Mutations in a minibinder against the UPF0102 protein CCAX7_44620

The starting design was a helical minibinder of 86 residues, modelled with its third and fourth helices and the following loop against the UPF0102 protein CCAX7_44620 from Armatimonadota. All structures and binding effects described here came from computation, not experiment.

Target sequence: MEINRKAVGDAGEADTIAYLESHGYRMVDANVRPFHDMRRGEIDLIGWHGEYLVFIEVKTRRARSASSSLTPAEAVNAPKRRQLLALAEAYLSLHQLDDIPCRFDVVEVIRRRDGSAQITIIPNAFTGDDA

Starting binder sequence: MSREEELIERFKRLMGDDPEVRRAAAEIEEIPDPDVRIAILFVYMELVAEERAADFGPEAEREINETLDELHDLVIRKHFGRRRRR

Predicted structure:
């Protein structure tokens, strides 16, 4: 199944999708709003990785402070984790995807001055048990 | 009154002074799937609570946080349920 390309927001997001696919993800959807017409409350990316349906938050940052890497806690704070869990539940219910393994990944995108990007996948950034 | 209906009514009481919130509540009540309805209510109430944080006194803020906690627990129970007594 091919990702819904009309849901992909911009070229940076398309690059992130390509990166994930080159790393064993099969991308399903982007910019998912289970709640139409809300200005916030979307899941950035959804894809399969192995047996898991993965809900993915993309965090874009500009290049380089000398010491910056995201920790999982810096990537998704507690309010955002709660929101993502709720959005994932709505998605699973709307698509009748009961009893499948799910997880939440973060993708860090660091944009550099020369226009290149460094993309890092943080698998299992949090779980429902961490909420 | 069901737990969900009680939580929707608390949301309306706490935040329904805003016509936009009243309209959203009516739209949420029209969603057929109760699991989707509860999830949307949680996300929307959390967004309103964040947007209007300066408007609430301590008593209202406490009740809002309690309602959000109850909603979240109901939302995640189906797939991401909290571990119970282990």
């Amino acid at each position: 199944m091919e990702i819904n390309r009309k849901a992909v927001g911009d070229a940076g997001e398309a690059d992130t999708i390509a990166y994930l696919e080159s790393h064993g993800y099969r991308m399903v959807d982007a910019n998912v709003r289970p709640f139409h017409d809300m200005r916030r409350g979307e899941i950035d990316l959804i894809g399969w990785h192995g047996e898991y349906l993965v809900f993915i938050e993309v965090k874009t940052r500009r290049a380089r402070s000398a010491s910056s890497s995201l920790t999982p806690a810096e990537a998704v704070n507690a309010p955002k984790r709660r929101q993502l869990l709720a959005l994932a539940e709505a998605y699973l219910s709307l698509h009748q995807l009961d009893d499948i393994p799910c997880r939440f990944d973060v993708v860090e995108v660091i944009r550099r001055r020369d226009g290149s990007a460094q993309i890092t996948i943080i698998p299992n950034a949090f779980t429902g048990d961490d909420a | 009154m069901s737990r969900e209906e009680e939580l929707i009514e608390r949301f309306k009481r706490l935040m329904g002074d805003d016509p936009e919130v009243r309209r959203a509540a009516a739209e949420i009540e029209e969603i057929p799937d109760p699991d989707v309805r509860i999830a949307i209510l949680f996300v929307y109430m959390e967004l309103v609570a964040e947007e209007r944080a300066a408007d609430f006194g301590p008593e209202a803020e406490r009740e809002i946080n309690e309602t959000l906690d109850e909603l979240h627990d109901l939302v995640i129970r189906k797939h991401f349920g909290r571990r119970r007594r282990r």

From the binder's third helix, Val36, Ala39, Phe42 and Val43 lay along the target helix spanning Arg82 to Leu94, while Ile40, Tyr44 and Leu47 met the target's Phe35, Met38 and Arg40, respectively. His72 and Val75 of the fourth helix rested on the same target helix. In the binder's tail loop, His79 and Phe80 gathered around the target's Glu89 and Leu92, and Arg83 paired with its Asp129.

The first mutant was E50Q/H72N. Glu50, in the binder's third helix, had no steady target contact, while His72 packed against the target's Arg82. The pair ranked lower than the starting design. No reliable pose emerged, so neither mutation could be blamed individually.

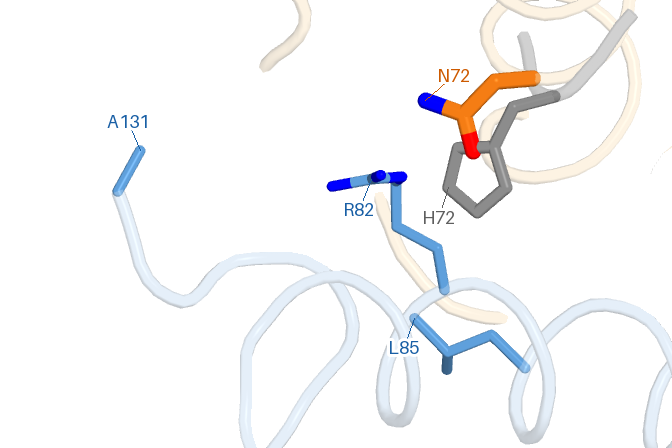
H72N near target Arg82, Leu85 and Ala131, with the old side chain gray, the new one orange and target residues blue. The close-ups each come from a single predicted structure, whose polar contacts are dashed; the text goes by what most predictions agree on, which may be fewer bonds.

E50Y changed that same glutamate alone, and was predicted to impair binding severely. Again the binder could not be placed with confidence. Contacts did not explain this, although both mutants had removed a negative charge near the target's Arg40.

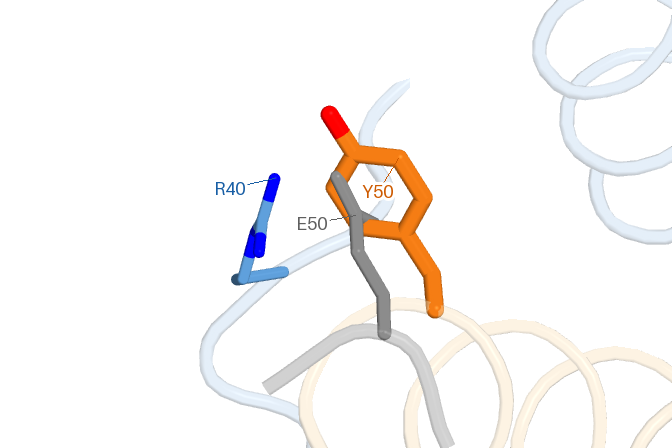
E50Y beside target Arg40.

H79R replaced the binder histidine that hydrogen-bonded to the target's Glu89 and packed against Glu89 and Leu92. The predicted effect was negative, and the pose was uncertain. Arginine might seem a natural partner for glutamate, but the compact ring may have fitted better than a long, flexible chain.

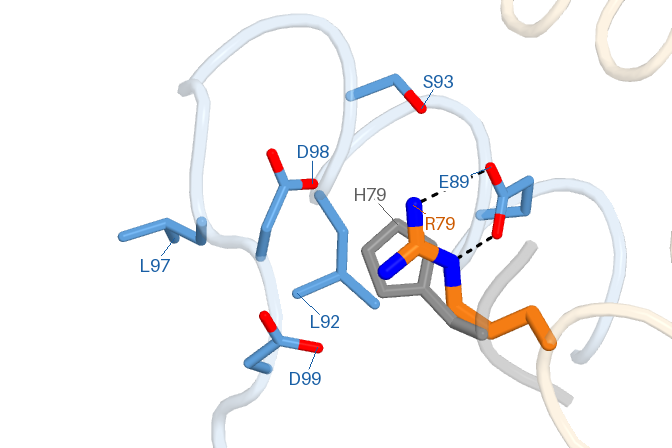
H79R among target Glu89, Leu92, Ser93 and Leu97 to Asp99.

A25V altered an alanine in the binder's second helix that made no lasting contact with the target. The mutant ranked higher and became the current lead. Val25 also stayed off the interface, but the binder's His72 and Ile76 gained packing on target Leu85 and Glu89, respectively, while its Val75 left Glu89. Perhaps the larger side chain adjusted how the helices sat together.

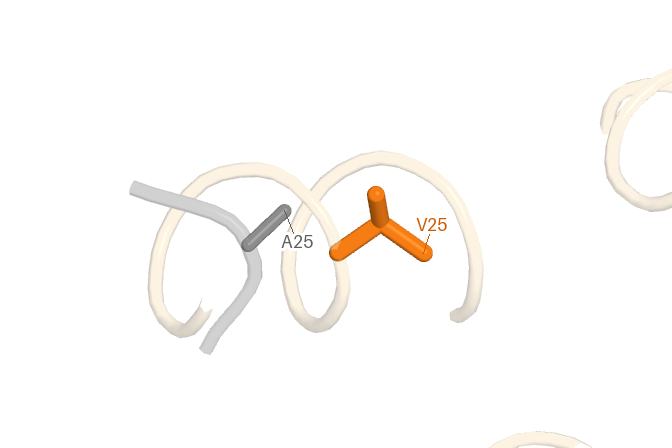
A25V, with no target residue close enough to draw.

Next came L47Q/E61M. The binder's Leu47 now only grazed the target's Gln83, and Glu61, in the fourth helix, had no steady partner there. Together the mutations were predicted to stabilize the complex, and both were kept. Gln47 lightly touched target Arg39, Arg40, Gly41 and Gln83, while Met61 stayed clear. An amide plausibly suited that polar patch better than leucine, though the credit could not be divided.

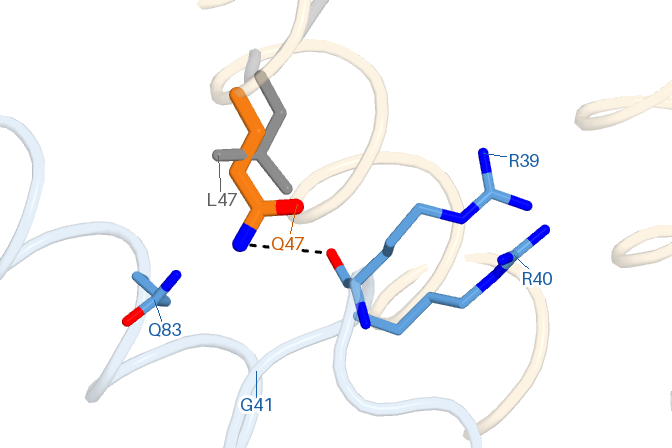
L47Q near target Arg39, Arg40, Gly41 and Gln83.

E46I changed a third-helix glutamate that, in the current lead, packed on the target's Pro79 and Arg82 and formed a salt bridge with the latter. It ranked far worse. Isoleucine still touched that arginine but lost the salt bridge and the proline contact, suggesting that nonpolar packing could not replace a polar partner.

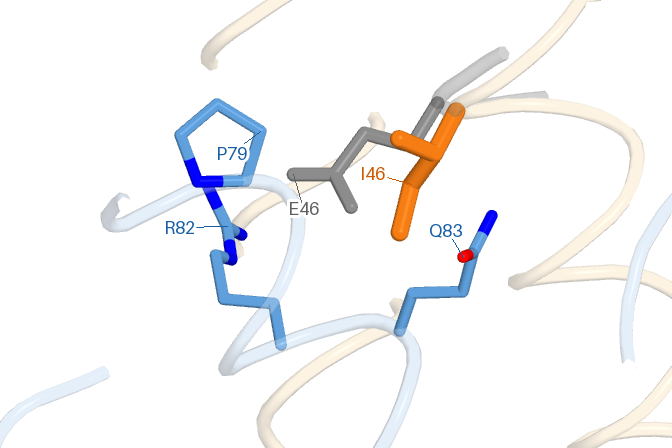
E46I facing target Pro79, Arg82 and Gln83.

V43F/F80Q changed two hydrophobic binder residues. Val43 packed on target Gln83 and Leu87, and Phe80 sat in a pocket lined by target Leu85, Ala88, Glu89, Leu92, Cys102 and Phe104. The predicted effect was strongly negative, with no dependable pose. Crowding at position 43, a polar group in the largely nonpolar pocket, or both could have been responsible.

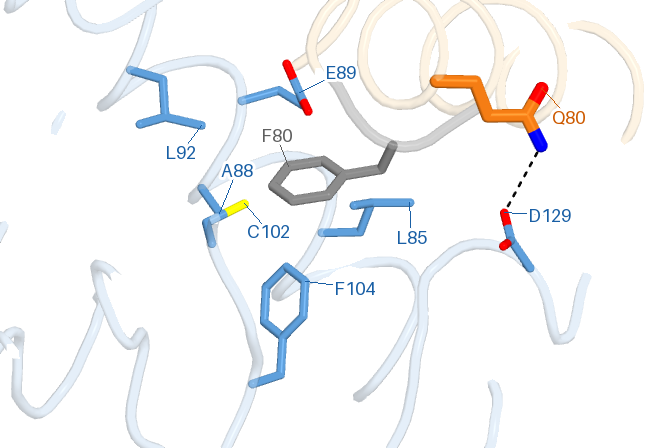
F80Q with target Leu85, Ala88, Glu89, Leu92, Cys102, Phe104 and Asp129.

R84S shortened an arginine in the binder's tail that just brushed the target's Asp129. The ranking was essentially unchanged, and the mutation was not retained. Serine had no steady contact, and the binder's His79 lost a hydrogen bond to target Asp98. Apparently the arginine contributed little.

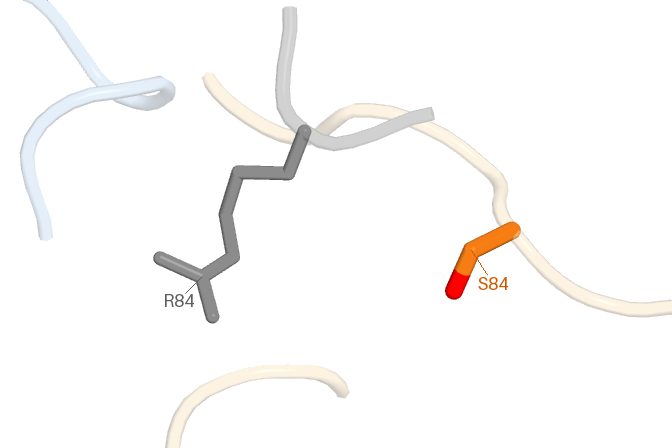
R84S, with the old binder laid onto the new pose and no target residue close enough to draw.

In the fourth helix, I76R replaced an isoleucine resting on the target's Leu85 and Glu89. This was predicted to destabilize the complex greatly. Arg76 scarcely reached Glu89, and the binder's Glu46 and His72 lost contacts with target Arg82. New salt bridges elsewhere, from binder Glu20 to target Arg39 and binder Asp69 to target Arg82, did not compensate. Hydrophobic packing on Leu85 probably helped to seat the helix.

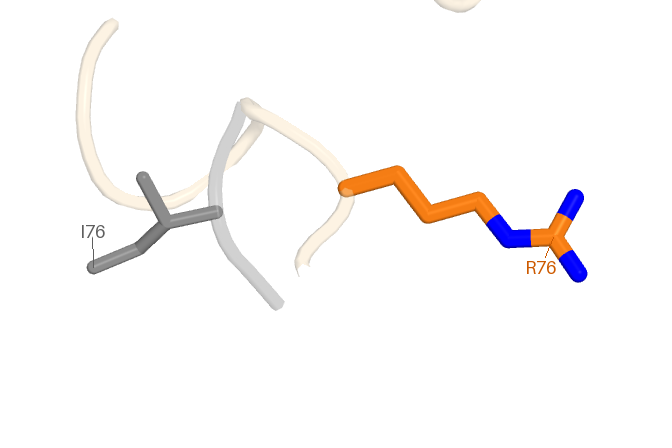
I76R, with the old binder laid onto the new pose and no target residue close enough to draw.

K78I removed a binder loop lysine that formed a salt bridge with the target's Asp98. The mutant ranked much lower than the current lead. Isoleucine only skimmed target Glu89 and Ser93, and the binder's Val36, Ala39 and Glu46 each lost packing on the target helix. The charge pair may have steadied this edge of the interface.

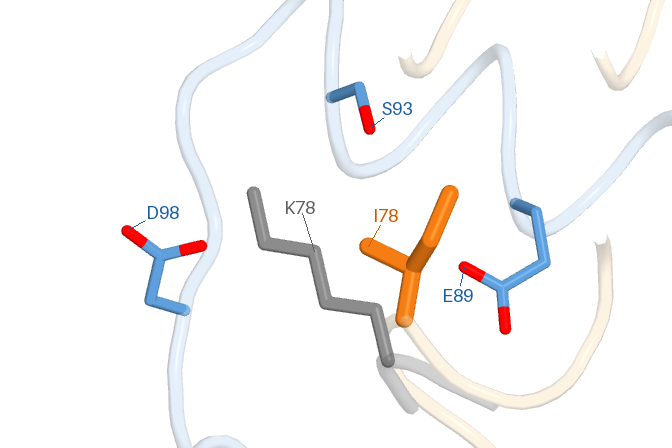
K78I near target Glu89, Ser93 and Asp98.

E46V/R84N revisited the binder glutamate that met target Pro79 and Arg82, and the tail arginine that brushed target Asp129. Binding was predicted to be heavily impaired. Neither new side chain held a target contact. Since serine had been tolerated at position 84 and isoleucine had been costly at 46, valine was the likelier cause, although it was not tested alone.

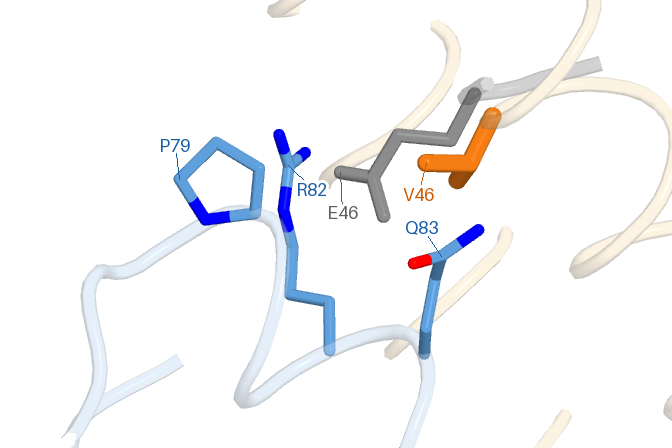
E46V opposite target Pro79, Arg82 and Gln83.

E46Q exchanged the same glutamate, with its salt bridge to target Arg82, for the corresponding amide. The predicted effect was positive, and this mutant became the current lead. Gln46 hydrogen-bonded to that arginine, packed on target Pro79 and added a hydrogen bond to the proline's backbone. Unlike a carboxylate, an amide can donate to a backbone carbonyl. Taken with isoleucine and valine, this suggested that reach and hydrogen bonding mattered more here than charge.

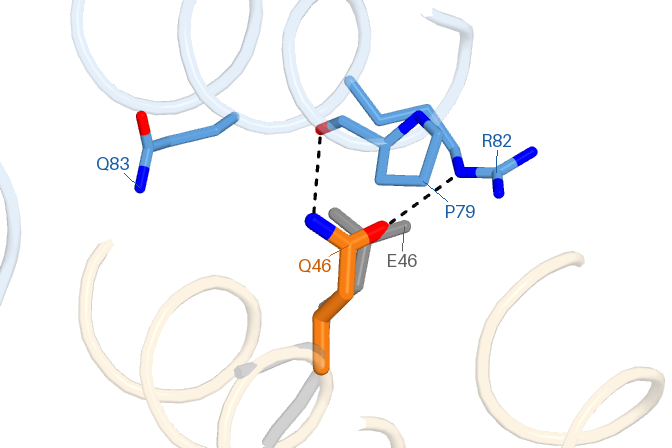
E46Q alongside target Pro79, Arg82 and Gln83.

F80Y added a hydroxyl to the binder ring lodged among target Leu85, Ala88, Leu92, Cys102 and Phe104, at a residue that also made a backbone hydrogen bond with target Glu89. It ranked worse. Tyr80 had no steady target contact, and the binder's Gln46 lost its hydrogen bond to target Arg82. The pocket probably accommodated the hydroxyl poorly.

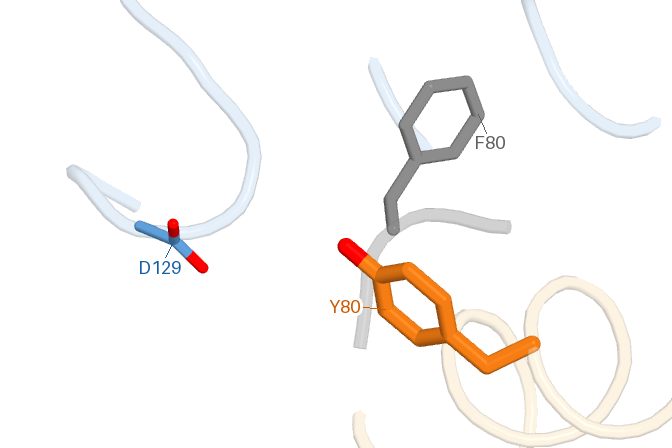
F80Y and target Asp129, with the old binder laid onto the new pose.

R77A trimmed a fourth-helix arginine that made only glancing contact with the target's Glu89. The predicted effect was neutral, so the current lead stood. Alanine touched Glu89 just as faintly, implying that the long side chain had done little at the interface.

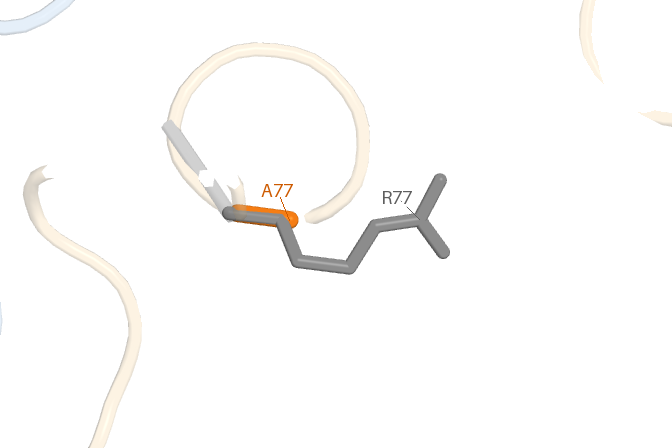
R77A, with no target residue near enough to be shown.

Y44D replaced a third-helix tyrosine that by now only grazed the target's Arg40. It was predicted to improve binding and was carried forward. Asp44 formed a salt bridge with that arginine, likely a better match for this basic patch than a loosely placed ring. Elsewhere, the binder's His72 and Ile76 gained contacts with target Gly128 and its His79 with target Cys102, while its Val43 left target Gln83 and Leu87.

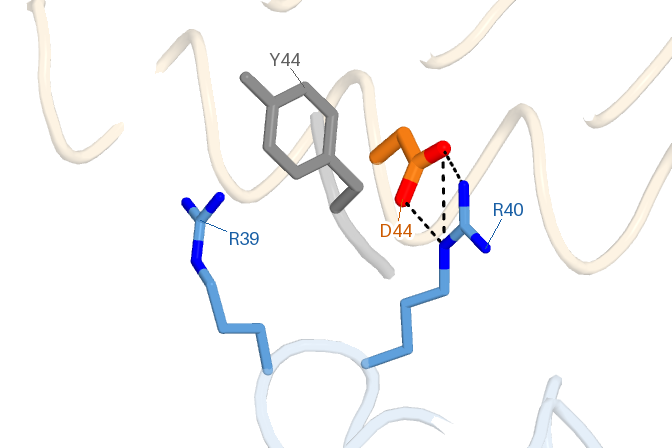
Y44D next to target Arg39 and Arg40.

F80Y was then tried on this new background, where the binder's Phe80 touched target Phe55, Leu85, Ala88, Leu92, Cys102, Arg103 and Phe104 and shared a backbone hydrogen bond with target Gly128. The mutation was predicted to destabilize the complex. Tyrosine kept Leu85, Cys102 and Phe104 but lost the other contacts, and like charges came close, binder Arg23 to target Arg39 and binder Glu27 to target Asp37. Again the hydroxyl seemed to keep the ring from seating fully.

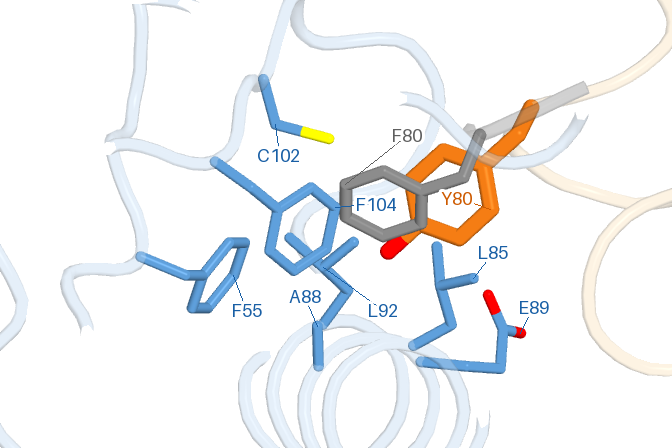
F80Y amid target Phe55, Leu85, Ala88, Glu89, Leu92, Cys102 and Phe104.

The best design overall carried A25V/Y44D/E46Q/L47Q/E61M. It ranked far better than the starting design, and its interface was predicted with confidence.

Final binder sequence: MSREEELIERFKRLMGDDPEVRRAVAEIEEIPDPDVRIAILFVDMQQVAEERAADFGPEAMREINETLDELHDLVIRKHFGRRRRR

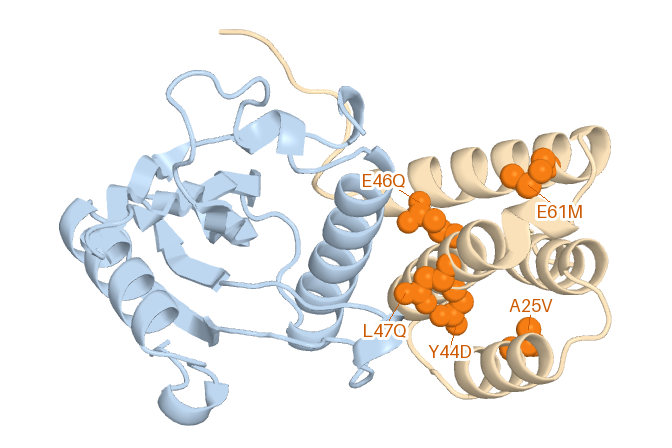
The whole final complex, with the target pale blue, the binder pale orange and side chains that differ from the start as orange spheres.

For this target, the predictions favored a hydrophobic anchor with polar partners around it. Phenylalanine at binder position 80 filled the pocket around target Leu85, Leu92, Cys102 and Phe104, supported by the binder's Ile76 and His79. Binder Val36, Ala39 and Ile40 covered the target's Phe35 and its surroundings. Tyrosine at 80, arginine at 76 or 79, and isoleucine in place of Lys78 were all disfavored.

Facing the target's arginines, the predictions favored acids and amides: aspartate at binder position 44 for Arg40, and glutamine at 46 beside Pro79 and Arg82. In the final model, binder Glu27 also paired with target Arg40, Glu51 with Arg39 and Asp69 with Arg82. Gln47 bonded to the target's Arg39 backbone, although its benefit was never separated from that of Met61. The results argued against branched hydrophobic residues at binder position 46, and for keeping Glu50 and Val25 despite their lack of steady contacts, while positions 77 and 84 appeared to tolerate smaller side chains.